Designing a nanobody against a phage DUF4157 protein

Our target is a DUF4157 domain-containing protein from unclassified Caudoviricetes, possibly a single domain of it: MVIWESFARLLAKKVLGLLAREYMEYEGEKVEILFVRRLIPGWAWAQTWGRVILVRADHGDENSLNFLLRHEVVHVRQWKKYGFFFPFAYLFSSVKAFLSGKHPYYDNEFEAEAYKRG

Our starting nanobody, numbered sequentially along its chain, is: QVQLVESGGGLVQPGGSLRLSCAASGFSDPISYMGWYRQAPGKQRELVARFSVVRPPKYADSVKGRFTISGDNAKNTVYLQMNSLKPEDTAVYYCNAITYDEDRPGEEYDYWGQGTQVTVSS

Structure prediction before any mutation:
């Protein structure tokens, strides 16, 4: 997952408009938060790459940030479980949901877990 | 090389105003926080105001309502507007910048300017 974290940092610096970096411990997880001008896709507010969490700078106040981090820290734990292979596991879950006639995001097992436990 | 250059200090009468500026240059990482500390003779350096583009600004209680911090992200510059100045505000004001290194997770790096004197006296 270190390679994916490095990719996320590079993407933030070169494409997403990196504005600020912070380190924190959130619900027992040590995370790196990168505040960016935009995300890909453009409707996303936050995105997790290993222990690196990308957050849009216009996320709102501290309550909005906390709401986003509760969701994303579940993804940090999923990343720790699957390591380098998490993106492939995530994609497989989305494809499985789609082929079953379900929503590829909301019925993705990793997103469902993040909404339930976040 | 990393530089923080303060300007705008000086001598002012009580009730007067000053605007401090701090321009940052040479940083390769984003500056997560910029702010102002002050130190009067014989006293500890204390936070005056902290600016962030992603979080609300923070002020010392003693300056709240009188001082306003703002930033110009395009110029990597922060400003401290000091109104209703009191003799107690007399100090050397230091610009501070905080960065986090991607290669050393969890480590916070502080950078300091040389300081600018603010004197509030009749």
């Amino acid at each position: 997952m270190v390679i994916w974290e490095s990719f996320a940092r590079l993407l933030a610096k070169k494409v997403l408009g990196l504005l600020a970096r912070e380190y924190m411990e959130y619900e027992g997880e040590k995370v790196e938060i990168l505040f960016v001008r935009r995300l890909i896709p453009g409707w996303a507010w936050a995105q997790t790459w290993g222990r690196v969490i990308l957050v849009r700078a216009d996320h709102g106040d501290e309550n909005s940030l906390n709401f986003l981090l509760r969701h994303e820290v579940v993804h940090v734990r999923q990343w720790k479980k699957y390591g380098f292979f998490f993106p492939f596991a995530y994609l497989f879950s989305s494809v499985k949901a789609f082929l079953s006639g379900k929503h590829p995001y909301y019925d993705n097992e990793f997103e469902a877990e993040a909404y339930k436990r976040g | 090389q990393v530089q923080l250059v303060e300007s705008g200090g000086g001598l002012v009468q009580p009730g007067g105003s000053l605007r401090l500026s701090c321009a940052a240059s040479g940083f390769s990482d984003p500056i997560s926080y910029m702010g102002w500390y002050r130190q009067a003779p014989g006293k500890q350096r204390e936070l005056v105001a902290r600016f962030s583009v992603v979080r609300p600004p923070k002020y010392a209680d003693s300056v709240k309502g009188r001082f306003t911090i703002s930033g110009d992200n395009a110029k990597n510059t922060v400003y401290l507007q000091m109104n209703s100045l009191k003799p107690e505000d007399t100090a050397v004001y230091y610009c501070n910048a905080i960065t986090y290194d991607e290669d050393r997770p969890g480590e916070e790096y502080d950078y300091w300017g040389q300081g600018t004197q603010v004197t509030v006296s009749s």

No experiment stands behind what follows; structures and binding outcomes alike are predictions.

Introduce I31Y/E102Q and what you get is a predicted decline in binding. In CDR1, residue 31 only grazes the target either way. In CDR3, E102 makes salt bridges with target K13 and R21, whereas neutral glutamine offers a hydrogen bond to R21. The lost charge may be the cost, though the substitutions are not tested apart.

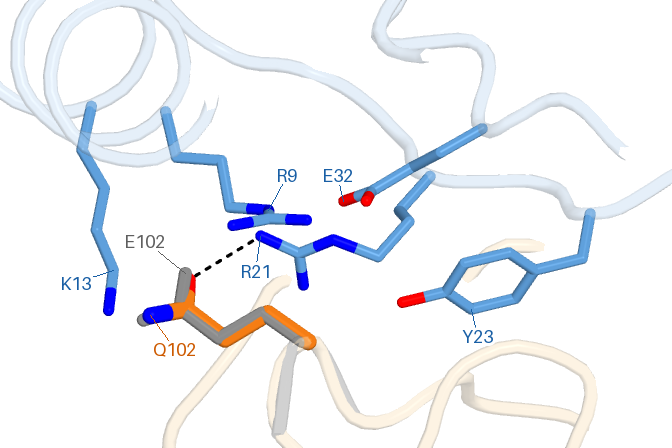
E102Q near target R9, K13 and R21, with the old side chain gray, the new one orange and target residues blue. Each close-up shows one of several predicted models, with close polar atoms joined by dashes; the text counts only contacts that most of the models share.

The D29E/D101S/Y109D variant is predicted to bind more strongly than the starting design. Residue 29 in CDR1 keeps its salt bridge with target R21. In CDR3, residue 101 keeps its backbone hydrogen bond to target Y23, and 109 has no lasting contact either way. These contacts don't explain the gain, but we carry all three forward in the running best.

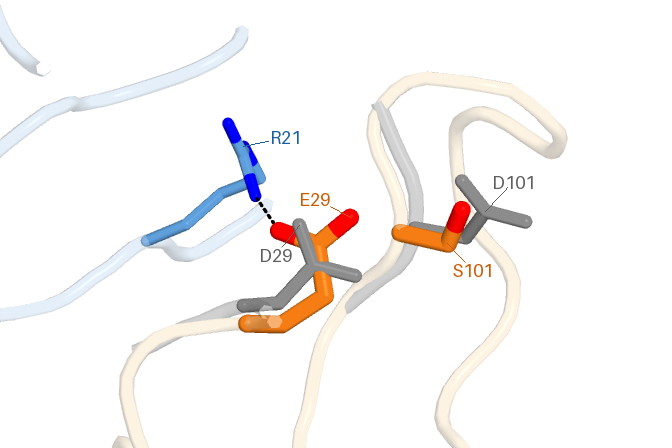
D101S and D29E with target R21.

On this prediction, P30H would make binding weaker. The CDR1 proline lies against target L18, L19 and A20. Histidine adds a hydrogen bond to the L18 backbone but gives up A20, so a compact ring may suit this nonpolar stretch better.

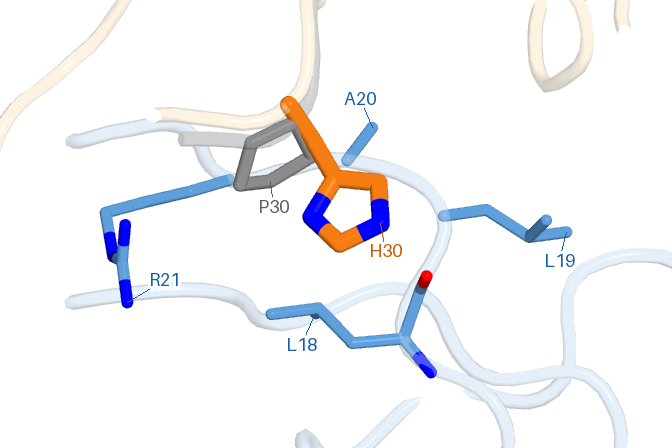
P30H beside target L18, L19, A20 and R21.

The predicted effect of S32N/S101T on binding is strongly unfavorable. Both positions keep their hydrogen bonds, and the new asparagine even rests against target A20 and R21, although binder V54 leaves target A57. Crowding is possible, but the contacts offer no clear cause.

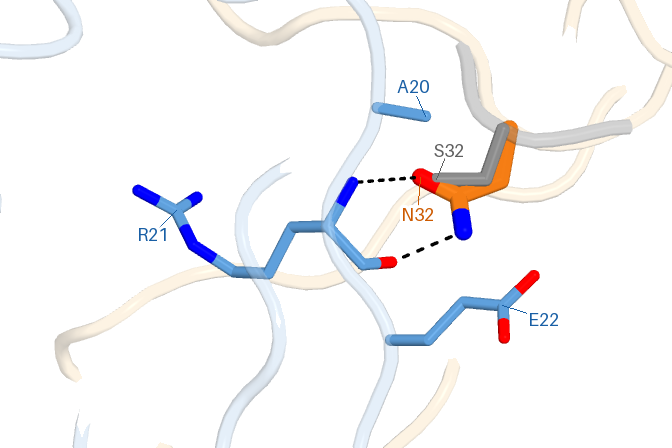
S32N with target A20, R21 and E22.

Make Y100E/G106D in CDR3 and you get a steep fall in predicted binding. Y100 lies along target R21, E22 and Y23, its backbone hydrogen-bonded to R21. In the variant the nanobody shifts: E100 pairs with target K13 and R21, D106 meets target R9, and binder E29 loses its salt bridge. The new charge pairs apparently cannot replace the old fit.

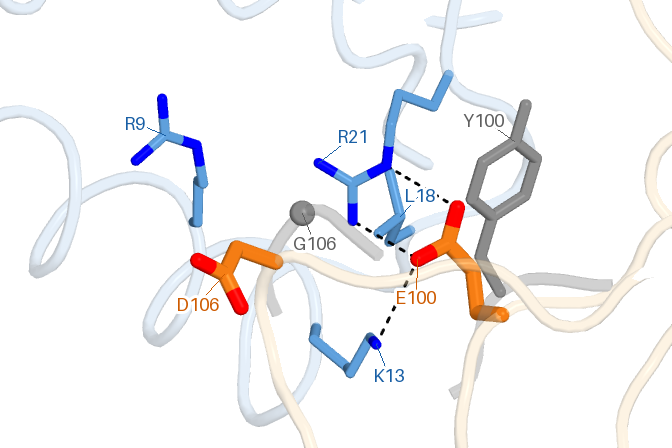
Y100E and G106D with target R9, K13, L18 and R21, the old binder overlaid on the new pose.

The P57I variant is expected to bind more strongly than the running best, and takes its place. Neither side chain at this CDR2 position holds a steady contact. Yet binder R55 now reaches target L65, and binder P56 settles against target E62. Removing the proline perhaps lets the loop seat its neighbors better.

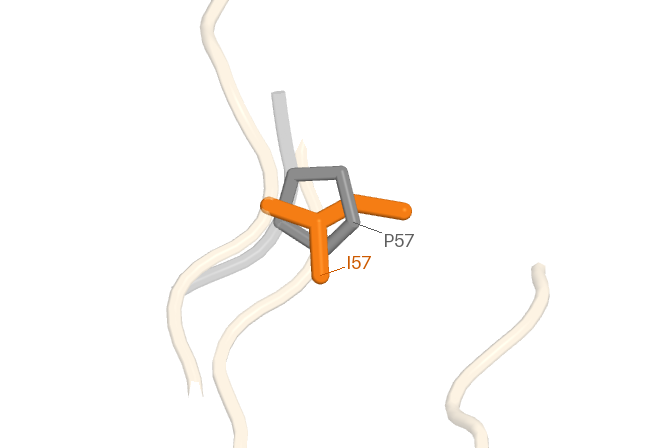
P57I, with no target residue near enough to draw.

By this prediction, I31L/G106K would weaken binding greatly. Leucine, like isoleucine, just brushes target L19. Residue 106, which as glycine skims target Y23, now puts a positive charge against target K30. Repulsion is plausible, though aspartate here also came in a losing variant, so the loop may simply prefer glycine.

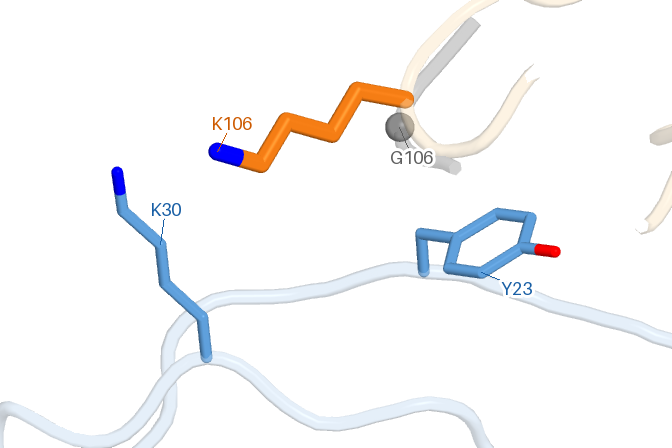
G106K with target Y23 and K30.

For Y33D, the computed effect on binding is severely unfavorable. This CDR1 tyrosine both covers target E22 and hydrogen-bonds to it. With aspartate, no reliable pose emerges. We can infer that losing the ring and its hydroxyl is costly, especially with an acid now facing an acid.

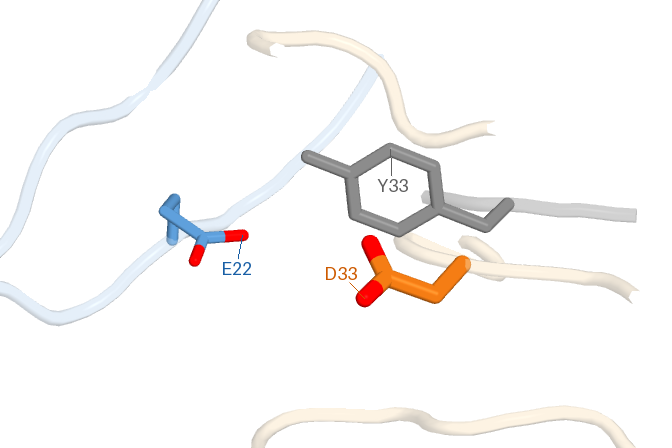
Y33D with target E22.

Introduce P56G and predicted binding drops sharply. The proline's contact with target E62 disappears, as does that of binder R55 with target L65. Proline probably supplies both a packing surface and a loop shape that positions the arginine.

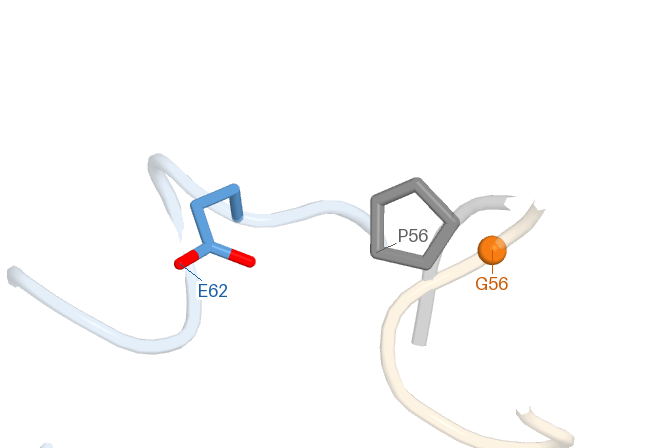
P56G with target E62.

The P30L/Y33I variant is expected to show far weaker binding than the running best. Leucine preserves the packing on target L18, L19 and A20, but isoleucine cannot hydrogen-bond and loses target E22. Binder V54 and R55 also slip from target A57 and L65. Given Y33D, the missing tyrosine is our likelier suspect.

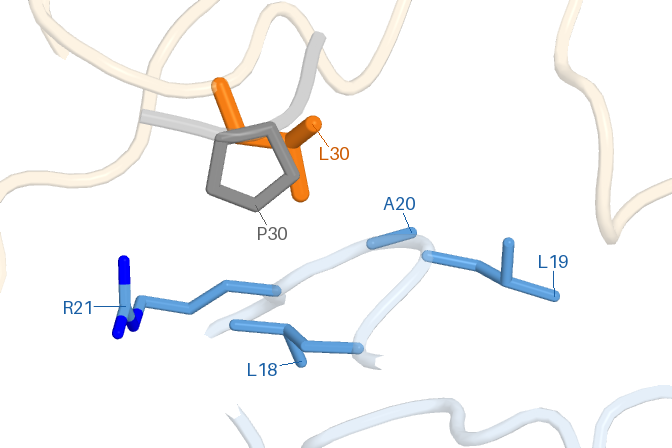
P30L against target L18, L19, A20 and R21.

On this prediction, R55G/P56T would make binding much weaker. R55 bridges the target's acidic E22 and E62 and leans on L65, while P56 rests on E62. With both replaced, the nanobody has no dependable placement, which suggests that this part of CDR2 is an anchor.

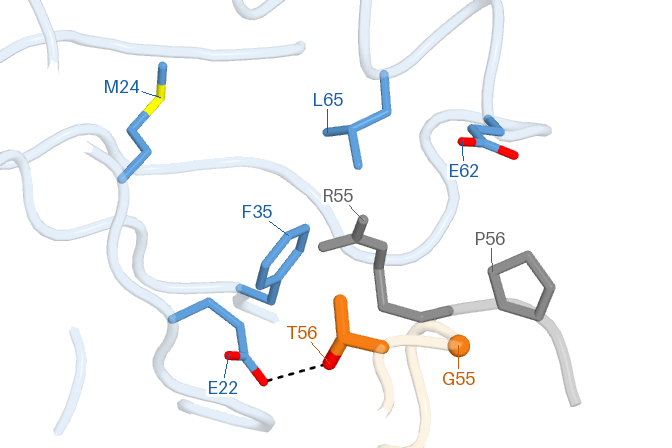
R55G and P56T with target E22, E62 and L65.

The modelled effect of V53P/R55G/E102S on binding is heavily unfavorable. Residue 53 hardly meets target L19 in either form. Glycine gives up the arginine's contacts, and serine loses the salt bridges that E102 makes, in the running best, with target R9 and K13. Charge pairing vanishes in two loops, and we cannot apportion the cost.

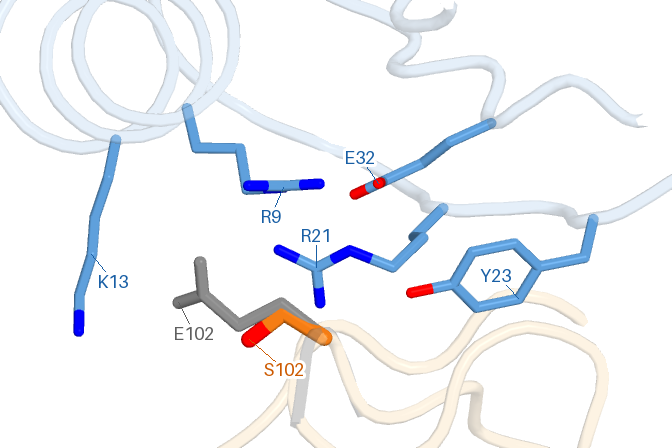
E102S with target R9, K13 and R21.

Bring in V54Y/R55N and you get a large predicted decline in binding. Valine sits against target F35 and A57; tyrosine keeps F35 and trades A57 for A20 and E22. Both new residues hydrogen-bond to target E22, but the arginine's salt bridges are gone. Neutral partners seem a poor exchange, and the bulkier ring may also contribute.

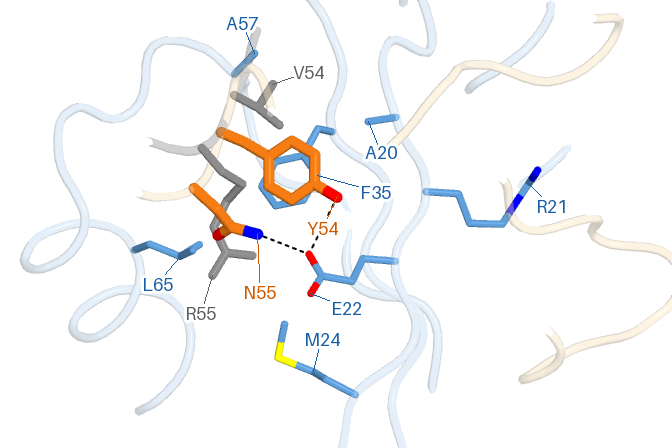
V54Y and R55N with target A20, E22, F35 and A57.

The S101P/D110H variant is predicted to bind more strongly, and becomes the running best. Proline keeps the backbone hydrogen bond to target Y23, and residue 110, also in CDR3, has no steady contact before or after. Binder E102 gains packing on target R21, while binder P30 loses target L19. Proline may steady the loop, but we cannot credit it alone.

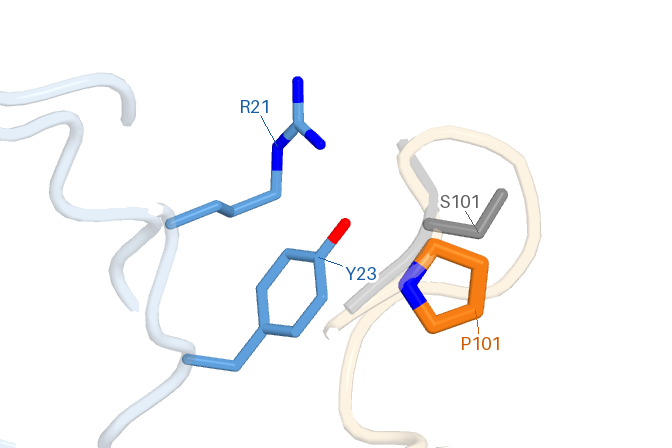
S101P with target R21 and Y23.

According to the prediction, Y100F/P101F/P105N would weaken binding considerably. Both phenylalanines keep their predecessors' contacts. Asparagine loses the packing of P105 on target Y23, although binder D103 gains a backbone hydrogen bond there. Removing two prolines may loosen CDR3, and the missing tyrosine hydroxyl could matter too.

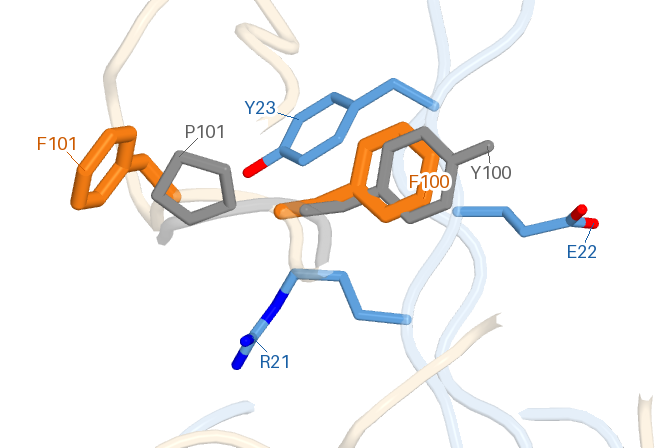
Y100F and P101F with target R21, E22 and Y23.

For P56R/Y100S/G106K, the predicted effect on binding is deeply unfavorable. The proline on target E62, the aromatic ring along target R21 to Y23 and the glycine near target Y23 are all replaced, and no trustworthy pose results. Each position has figured in an earlier loss, so any could be responsible.

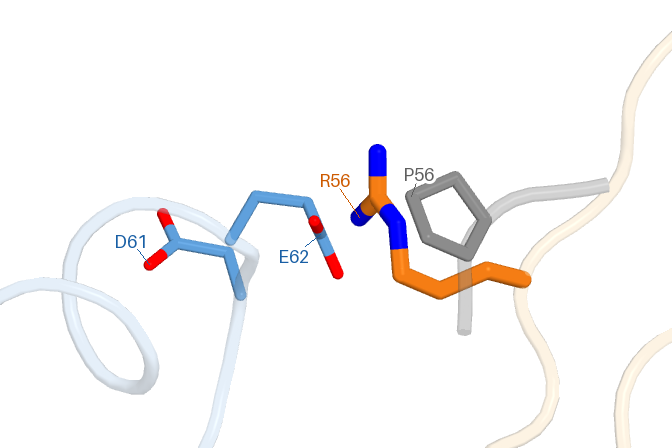
P56R with target D61 and E62, the variant overlaid on the earlier design's pose.

Introduce R55Q/R104Y and what you get is a large drop in predicted binding. Residue 104 in CDR3 only brushes target Y23 either way. Glutamine scarcely reaches target E22 and makes no salt bridge, while binder V54 and P56 lose target A57 and E62. Again, CDR2 appears to depend on its arginine.

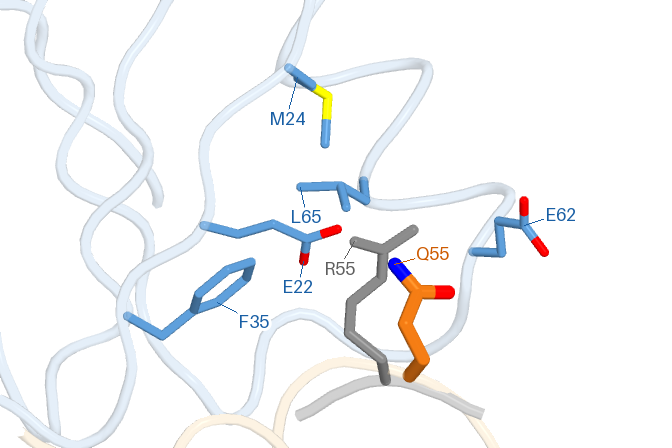
R55Q with target E22, E62 and L65.

The best design overall carries D29E/P57I/D101P/Y109D/D110H, with a confidently modelled interface and predicted binding far stronger than at the start. Its sequence is: QVQLVESGGGLVQPGGSLRLSCAASGFSEPISYMGWYRQAPGKQRELVARFSVVRPIKYADSVKGRFTISGDNAKNTVYLQMNSLKPEDTAVYYCNAITYPEDRPGEEDHYWGQGTQVTVSS

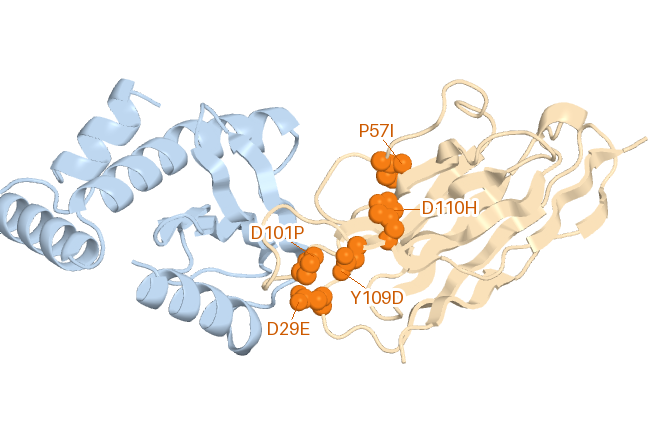
The final complex, target pale blue and binder pale orange, with side chains that differ from the start as orange spheres.

So what does this target want? The predictions favor a binder that follows its strand from L19 to Y23. Binder S32 hydrogen-bonds to the target backbone there, while Y100 and P101 bond through their own backbones. Compact prolines at 30 and 105 pack on target L18 and A20, and on Y23, respectively. The aromatic Y100 lies along the strand, and Y33 gives target E22 both a ring and a hydroxyl.

They also favor matched charges: acids at binder 29 and 102 for target R21 and K13, and arginine at 55 for target E22 and E62. Flanking that arginine, a small hydrophobic V54 suits target F35 and A57, and P56 suits E62. Isoleucine at 57 appears to help without a steady contact of its own.

They argue against an acid at binder 33, glycine at 56 and histidine at 30. With less certainty, because these came in combinations, they discourage neutralizing 55 or 102, removing the ring at 100 and putting a charge at 106. The predicted gains here come with the existing salt bridges largely intact and the loops adjusted around them.